Recognition of a helix and a strand edge on Dacet_2763 by a nanobody

A protein surface where a helix lies beside an exposed strand poses a mixed chemical problem. Backbone groups need precisely placed hydrogen-bond partners, nonpolar side chains need cover, and nearby charges need either water or a countercharge. The bacterial UPF0234 protein Dacet_2763 presents such a surface, approached here by a nanobody. All structures and binding outcomes described below are computed predictions, not measurements.

The target sequence is: MASFDVVNELDLQELDNAVNLVRKEADSRYDFRGSNTEIDLNKKDKVIKIITSDDMKVQAIKEMLVKHASKRGIDGRVFEFGEPENTSKGARKFEIKAVEGLGKDNAKKIVKMIKELKLKVNPSIMDDRVRVEGKKLDDLQQVMHMLKASELDVPLQYVNMK

The starting nanobody is: QVQLVESGGGLVQAGGSLRLSCAASGRISGNYVFGWFRQAPGKEREFVAAIAWYGPSTYYADSVKGRFTISRDNAKNTVYLQMNSLKPEDTAVYYCAAGRDLADIMLGLSEYNYWGQGTQVTVSS

Predicted complex (target, then binder):
Amino acid sequence: MASFDVVNELDLQELDNAVNLVRKEADSRYDFRGSNTEIDLNKKDKVIKIITSDDMKVQAIKEMLVKHASKRGIDGRVFEFGEPENTSKGARKFEIKAVEGLGKDNAKKIVKMIKELKLKVNPSIMDDRVRVEGKKLDDLQQVMHMLKASELDVPLQYVNMK
Amino acid sequence: QVQLVESGGGLVQAGGSLRLSCAASGRISGNYVFGWFRQAPGKEREFVAAIAWYGPSTYYADSVKGRFTISRDNAKNTVYLQMNSLKPEDTAVYYCAAGRDLADIMLGLSEYNYWGQGTQVTVSS
Repeated sequence: MASFDVVNELDLQELDNAVNLVRKEADSRYDFRGSNTEIDLNKKDKVIKIITSDDMKVQAIKEMLVKHASKRGIDGRVFEFGEPENTSKGARKFEIKAVEGLGKDNAKKIVKMIKELKLKVNPSIMDDRVRVEGKKLDDLQQVMHMLKASELDVPLQYVNMK
Repeated sequence: QVQLVESGGGLVQAGGSLRLSCAASGRISGNYVFGWFRQAPGKEREFVAAIAWYGPSTYYADSVKGRFTISRDNAKNTVYLQMNSLKPEDTAVYYCAAGRDLADIMLGLSEYNYWGQGTQVTVSS
């Protein structure tokens, strides 16, 4: 009996590294001079709080984050971008949440998609992941192939857990 | 960037054994999975075995299960394939691969994997 788990795991150290690179790039770009840009990651909440000067900088920061995160193996689909708000001093503030886990809806959808293949595999939901068990490696490969081709709200990783 | 170098191939009589090594250099991170693939002349490259870089899990193609053993030495950044009870059908070029997760390796996604240059294994009858 072989198995694998379908997860959406977030490496907080790599997220922190990506945020640090965004901060460093914003500090060095001439178009950010005078913007008073602040970028703060709360690792516990997985929320990045940004204050900057205007919507052009907001968009640039989003693009820098996706770029630096991608280089660190973090798919941009994990980011939920909050709506910018004005501060009392005329700056723009917004939050970016990095989502970890499948969530109930995605987990159920994954199980349904696997069952529709009508393979001799047993998907089950466990601790915000989907475990897939089967006797034939080819069946497990077909499941992975199908899931990699799917369009879900979050990225998936395929890991081997005991 | 990960670089992979295979060694240990050669000529062996049927029923014999060989041990392949794959030395890795570069940055190896959390979900990386290493694997062995093989390609016989005129055939497509096929999956042989995989091992998680962090954790106990191993995976084997049905054709080698019970005869081949994949292992690793994290301190030496090396993955091994012990091949026992070799058959002429095992004759192929053996490639080491590294992927970011299990699917990258088990599905043989060449664009996203790092590959070695291969080592020839020839099993005489």

Residues are numbered sequentially along each chain, not by an antibody scheme. In the starting model, the binder's CDR3 loop lies against Tyr158 on the target strand and reaches across the helix from Leu137 to Lys148, with further contacts from CDR1, CDR2 and the framework. Each variant is made from the best design so far, initially this one.

The binder with D101W+A103M should bind the target far less avidly than the starting design. In CDR3, Asp101 hydrogen-bonds to the backbone of target Tyr158, while Ala103 nestles against target Met144 and Tyr158. The variant has no reliable binding pose. A lost hydrogen bond or crowding could be responsible, but the two replacements cannot be judged separately.

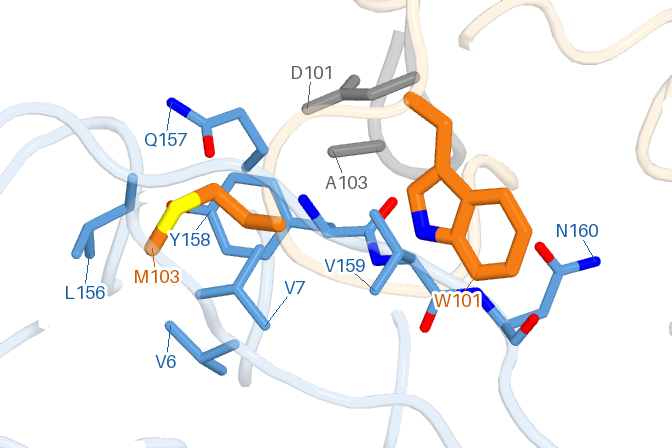
D101W+A103M laid onto the earlier pose, with old side chains gray, new ones orange, and target residues, including Gln157, Tyr158 and Val159, blue. Only one of the repeated predictions is pictured each time, with dashes for its possible hydrogen bonds; the description keeps to bonds found in a majority of the models.

The R27S+M106L variant's predicted binding outperforms that of the starting design. In CDR1, Arg27 forms a salt bridge with target Glu14 but also sits near the like charge of target Arg72; serine makes no lasting contact. In CDR3, Leu106 preserves methionine's packing against target Leu137 and Met144 and its backbone hydrogen bond to Gln141, though it no longer packs against that glutamine. Binder Asn31 gains a hydrogen bond to target Glu9. Relief of repulsion or a less flexible nonpolar side chain may help, and both replacements are carried forward.

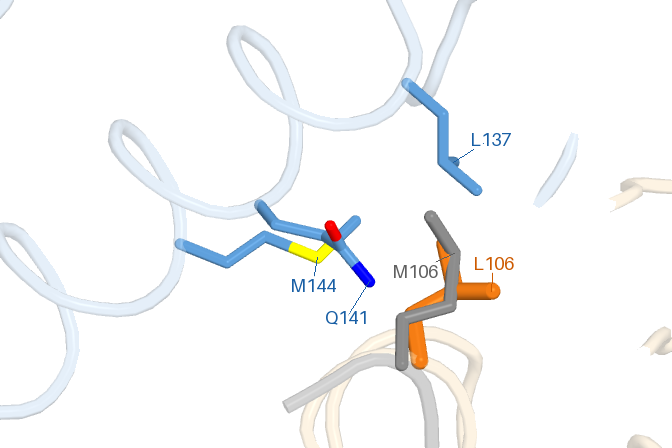
M106L beside target Leu137, Gln141 and Met144.

D101L is predicted to render the binder much less sticky toward the target than the best design so far. Leucine is branched much like aspartate, but its side chain cannot accept a hydrogen bond from the backbone of target Tyr158. No dependable pose emerges, which suggests that nonpolar packing cannot substitute for this polar link.

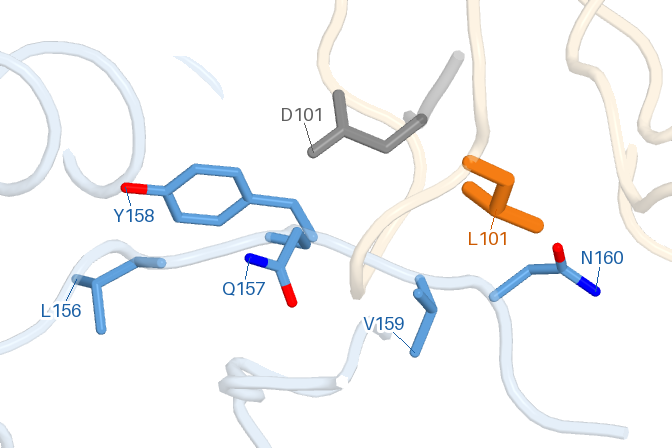
D101L laid onto the earlier pose, near target Gln157, Tyr158 and Val159.

The binder with A52N+S57A is expected to bind far less avidly than the best design so far. Ala52 and Ser57, both in CDR2, rest against target Asn160. One replacement adds bulk and the other removes a hydroxyl, and either might disturb that fit. The modelled complex is too uncertain to distinguish them.

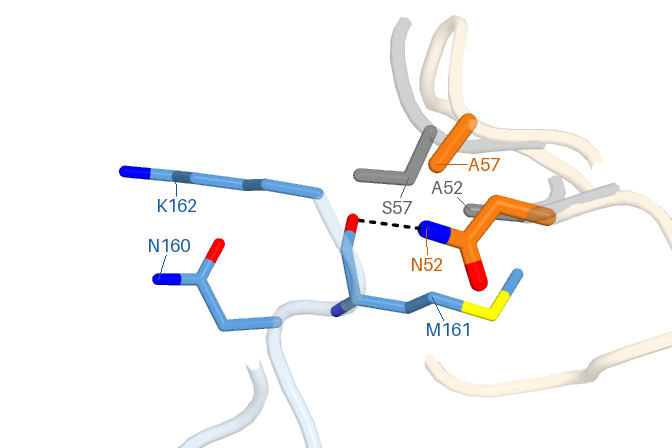
A52N+S57A beside target Asn160, Met161 and Lys162.

The D104E variant's computed binding falls far short of the best design so far. In that design, CDR3 residue Asp104 only grazes target Lys148. Glutamate keeps the charge and adds a methylene group, yet the binder can no longer be placed with confidence. So light a contact does not explain the loss; aspartate may help to shape the loop.

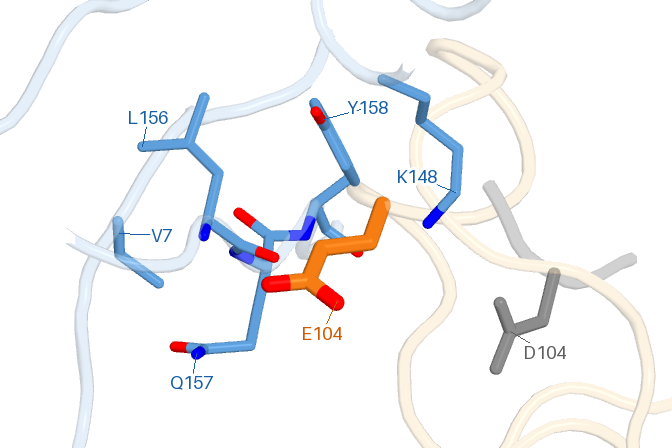
D104E laid onto the earlier pose, near target Lys148, Leu156 and Tyr158.

In the model, A52N+S110E renders the binder much less sticky than the best design so far. Binder Ala52 touches target Asn160, whereas Ser110 in CDR3 has no persistent partner on the target. The variant finds no convincing pose. Asparagine may be too large for its place, although an indirect effect of the new charge is also possible.

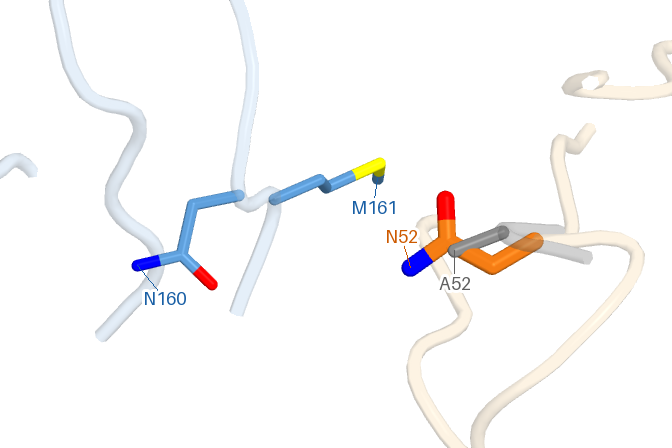
A52N beside target Asn160 and Met161.

The binder with Y59Q+L106F should bind far less avidly than the best design so far. Tyr59 in CDR2 hydrogen-bonds to the backbone of target Ser3 and joins binder Leu106 in covering target Leu137. The replacements remove an aromatic ring from one side of that leucine and add one on another. No reliable pose results, and lost cover, crowding or both could be the cause.

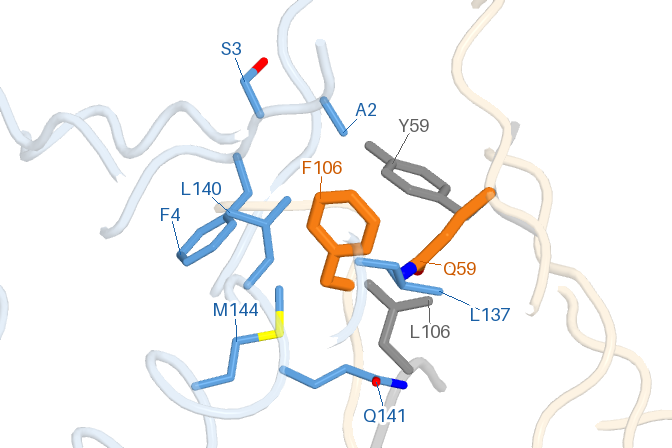
Y59Q+L106F laid onto the earlier pose, near target Ser3, Leu137, Gln141 and Met144.

The A52N+E111G variant's predicted binding greatly underperforms the best design so far. Glu111 in CDR3 has no stable target contact, though glycine could loosen the loop, and the variant's placement is uncertain. A52N has now fared poorly with three different companions. This suggests that space beside target Asn160 is limited, without isolating the effect.

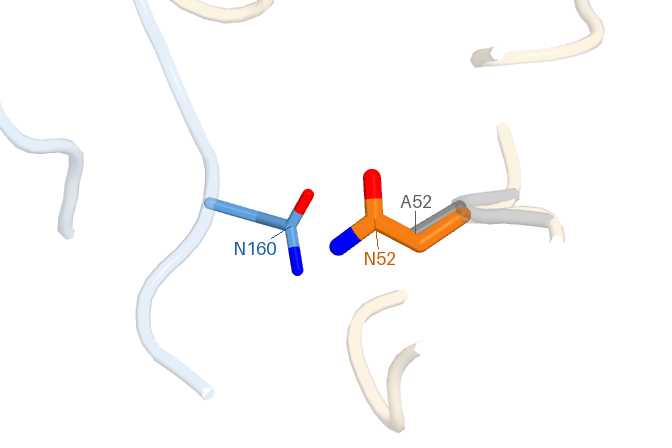
A52N laid onto the earlier pose, beside target Asn160.

Y54G is computed to leave the binder much less sticky than the best design so far. Tyr54 in CDR2 only brushes target Asn160, and glycine makes no lasting contact, but the neighbours rearrange. Binder Ser57 leaves Asn160 to pack against target Met161 and hydrogen-bond to its backbone. Binder Tyr59 also meets Met161 and loses its bond to target Ser3. The size of the loss is hard to read from these exchanges and may reflect a more flexible loop.

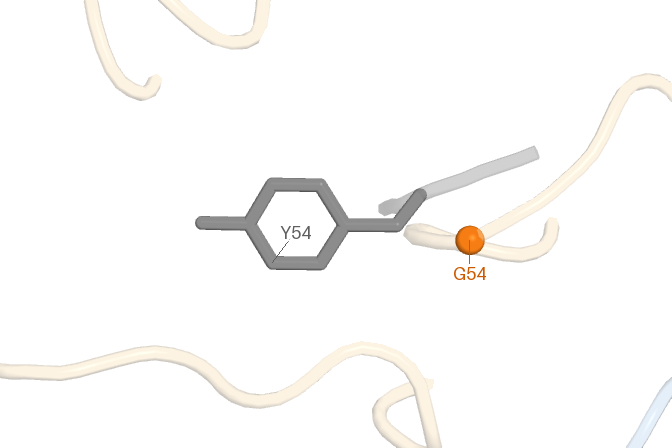
Y54G, with no target residue close enough to be drawn.

The binder with N31R is expected to bind far less avidly than the best design so far. In CDR1, the hydrogen bond from Asn31 to target Glu9 becomes a salt bridge, and the arginine also lies against target Val159. These apparently favorable contacts do not explain the result. In general, an exposed salt bridge may fail to repay the cost of desolvating its charges and ordering a long side chain.

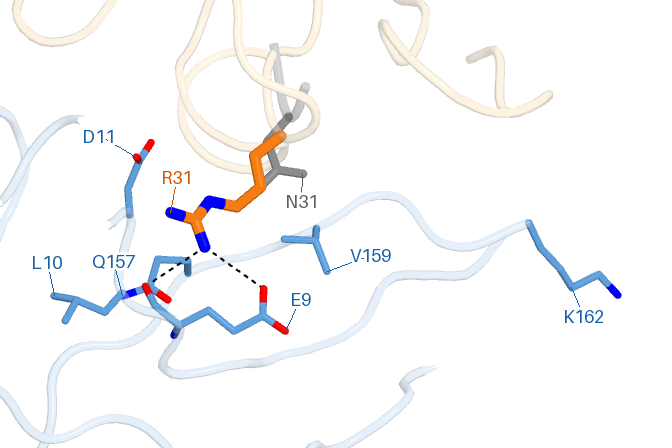
N31R among target residues including Glu9, Asp11 and Val159.

The D101P+L107V variant's modelled binding trails the best design so far by a wide margin. Proline removes the side-chain hydrogen bond from Asp101 to target Tyr158 and constrains the CDR3 backbone. Valine shortens Leu107, which lies across Gln141, Met144 and His145 of the target helix. No trustworthy pose remains. Given D101L, losing the aspartate may suffice, so the effect of valine is unknown.

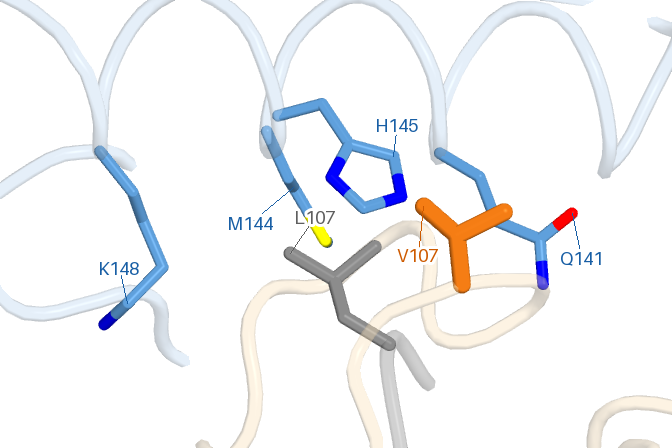
L107V laid onto the earlier pose, near target Gln141, Met144, His145 and Lys148.

Y59D should render the binder much less sticky than the best design so far. Aspartate is probably too short to reach the backbone of target Ser3, and it puts a charge where the tyrosine ring covers target Leu137. The binder has no well-defined placement. As with glutamine at this position, loss of the ring is a plausible cause.

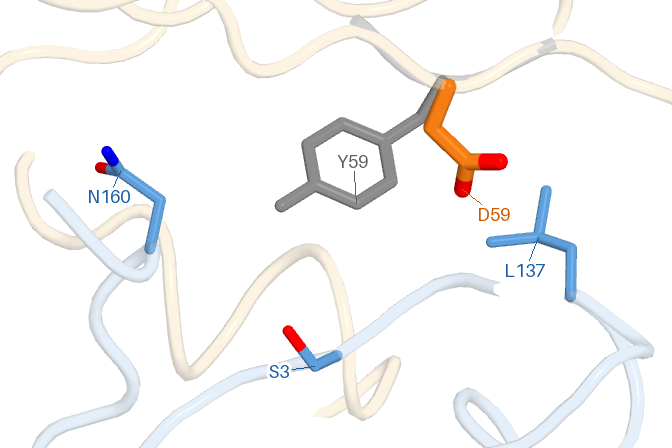
Y59D laid onto the earlier pose, near target Ser3, Leu137 and Asn160.

The binder with A103P is predicted to bind far less avidly than the best design so far. Ala103 fits against target Met144 and Tyr158, directly after the CDR3 residue that pairs with the target strand. Proline adds a ring, removes the amide hydrogen and restricts the backbone, any of which might account for the absence of a reliable pose.

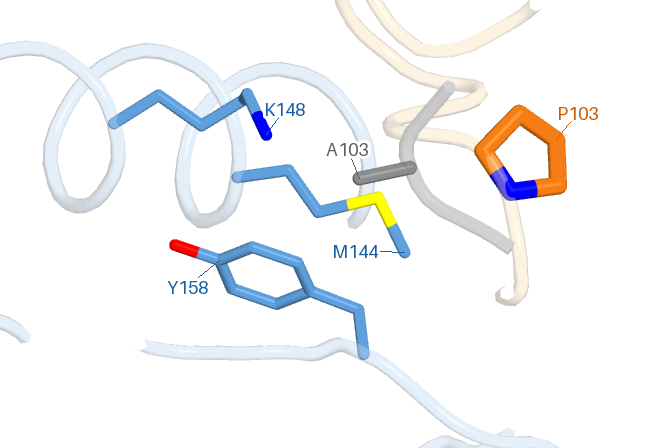
A103P laid onto the earlier pose, near target Met144, Lys148 and Tyr158.

The L102I+L107I variant's computed binding greatly underperforms the best design so far. Leu102 in CDR3 contacts target Phe4, Met144 and Tyr158 and shares a backbone hydrogen bond with Tyr158, while binder Leu107 covers the helix. Isoleucine has the same size and nonpolar character but branches nearer the backbone. The pose becomes uncertain, suggesting that shape matters at one or both positions.

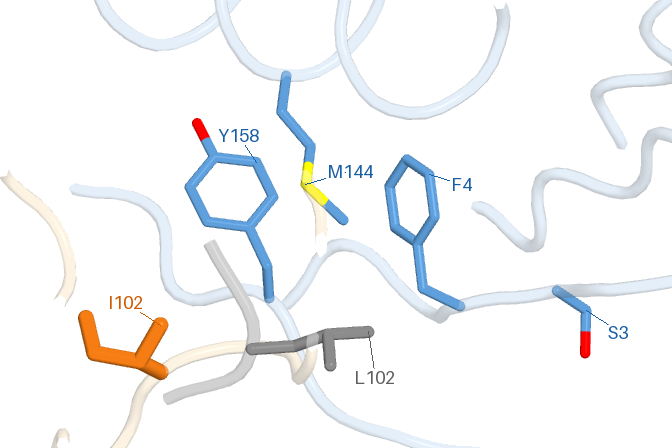
L102I laid onto the earlier pose, near target Phe4, Met144 and Tyr158.

L102W is predicted to render the binder much stickier than the best design so far. Tryptophan keeps the backbone hydrogen bond and packing with target Tyr158, but exchanges Phe4 and Met144 for Val159 and Met161. The pose shifts, so that binder Ser57 hydrogen-bonds to the backbone of target Met161 and binder Tyr59 lies against target Met161 and Lys162. Tyr59 loses its bond to target Ser3, and framework Phe47 leaves target Leu137. The broad indole ring plausibly seats the binder more closely along the target's C-terminal segment. This replacement is carried forward.

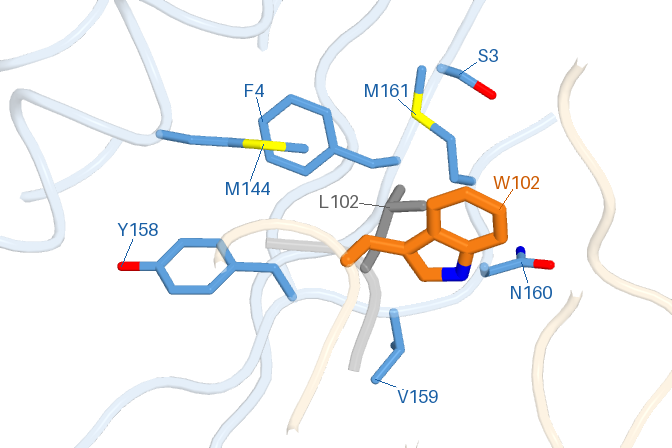
L102W among target residues including Phe4, Tyr158, Val159 and Met161.

The binder with S57A should bind far less avidly than the best design so far, which now contains Trp102. Ser57 rests against target Asn160 and hydrogen-bonds to the backbone of Met161, whereas alanine retains only a glancing contact with Met161. Since only a hydroxyl is removed, its hydrogen bond probably helps to secure CDR2 in this pose.

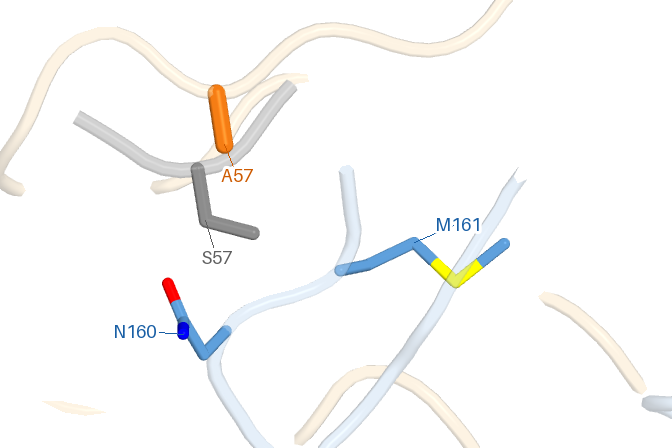
S57A beside target Asn160 and Met161.

The best design overall carries R27S+L102W+M106L. Its interface is modelled with confidence, and its predicted binding is far better than that of the starting nanobody.

Its sequence is: QVQLVESGGGLVQAGGSLRLSCAASGSISGNYVFGWFRQAPGKEREFVAAIAWYGPSTYYADSVKGRFTISRDNAKNTVYLQMNSLKPEDTAVYYCAAGRDWADILLGLSEYNYWGQGTQVTVSS

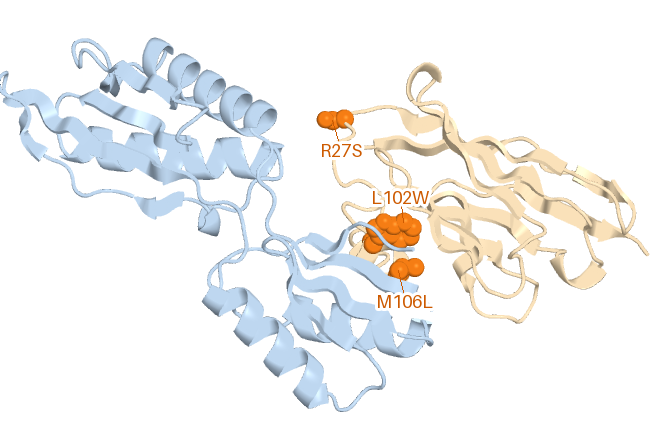
The whole final complex, with the target pale blue, the binder pale orange, and the side chains that differ from the start as orange spheres.

The predictions favor a binder that satisfies the backbone of the target's C-terminal segment while covering the nonpolar surface beside it. On the binder, Asp101 and the backbone of Trp102 hydrogen-bond to target Tyr158, and Ser57 bonds to target Met161. Aromatic side chains suit binder positions 102 and 59, with tryptophan against target Tyr158, Val159 and Met161, and tyrosine against target Ala2, Leu137, Met161 and Lys162. Along the helix, the favored design has a small Ala103 and leucines at 106 and 107 around target Met144, while its Asp104 forms a salt bridge with target Lys148 and its Leu109 packs against that lysine.

The predictions disfavor, on the binder, a nonpolar residue at 101, proline at 103, a longer acid at 104, aspartate at 59, arginine at 31, glycine at 54 and loss of the hydroxyl at 57. Asparagine at 52, phenylalanine at 106 and beta-branched residues at 102 or 107 are also suspect, though they appear only in combinations. Replacements that look conservative, or that touch the target only lightly, call for as much care here as those at the centre of the interface.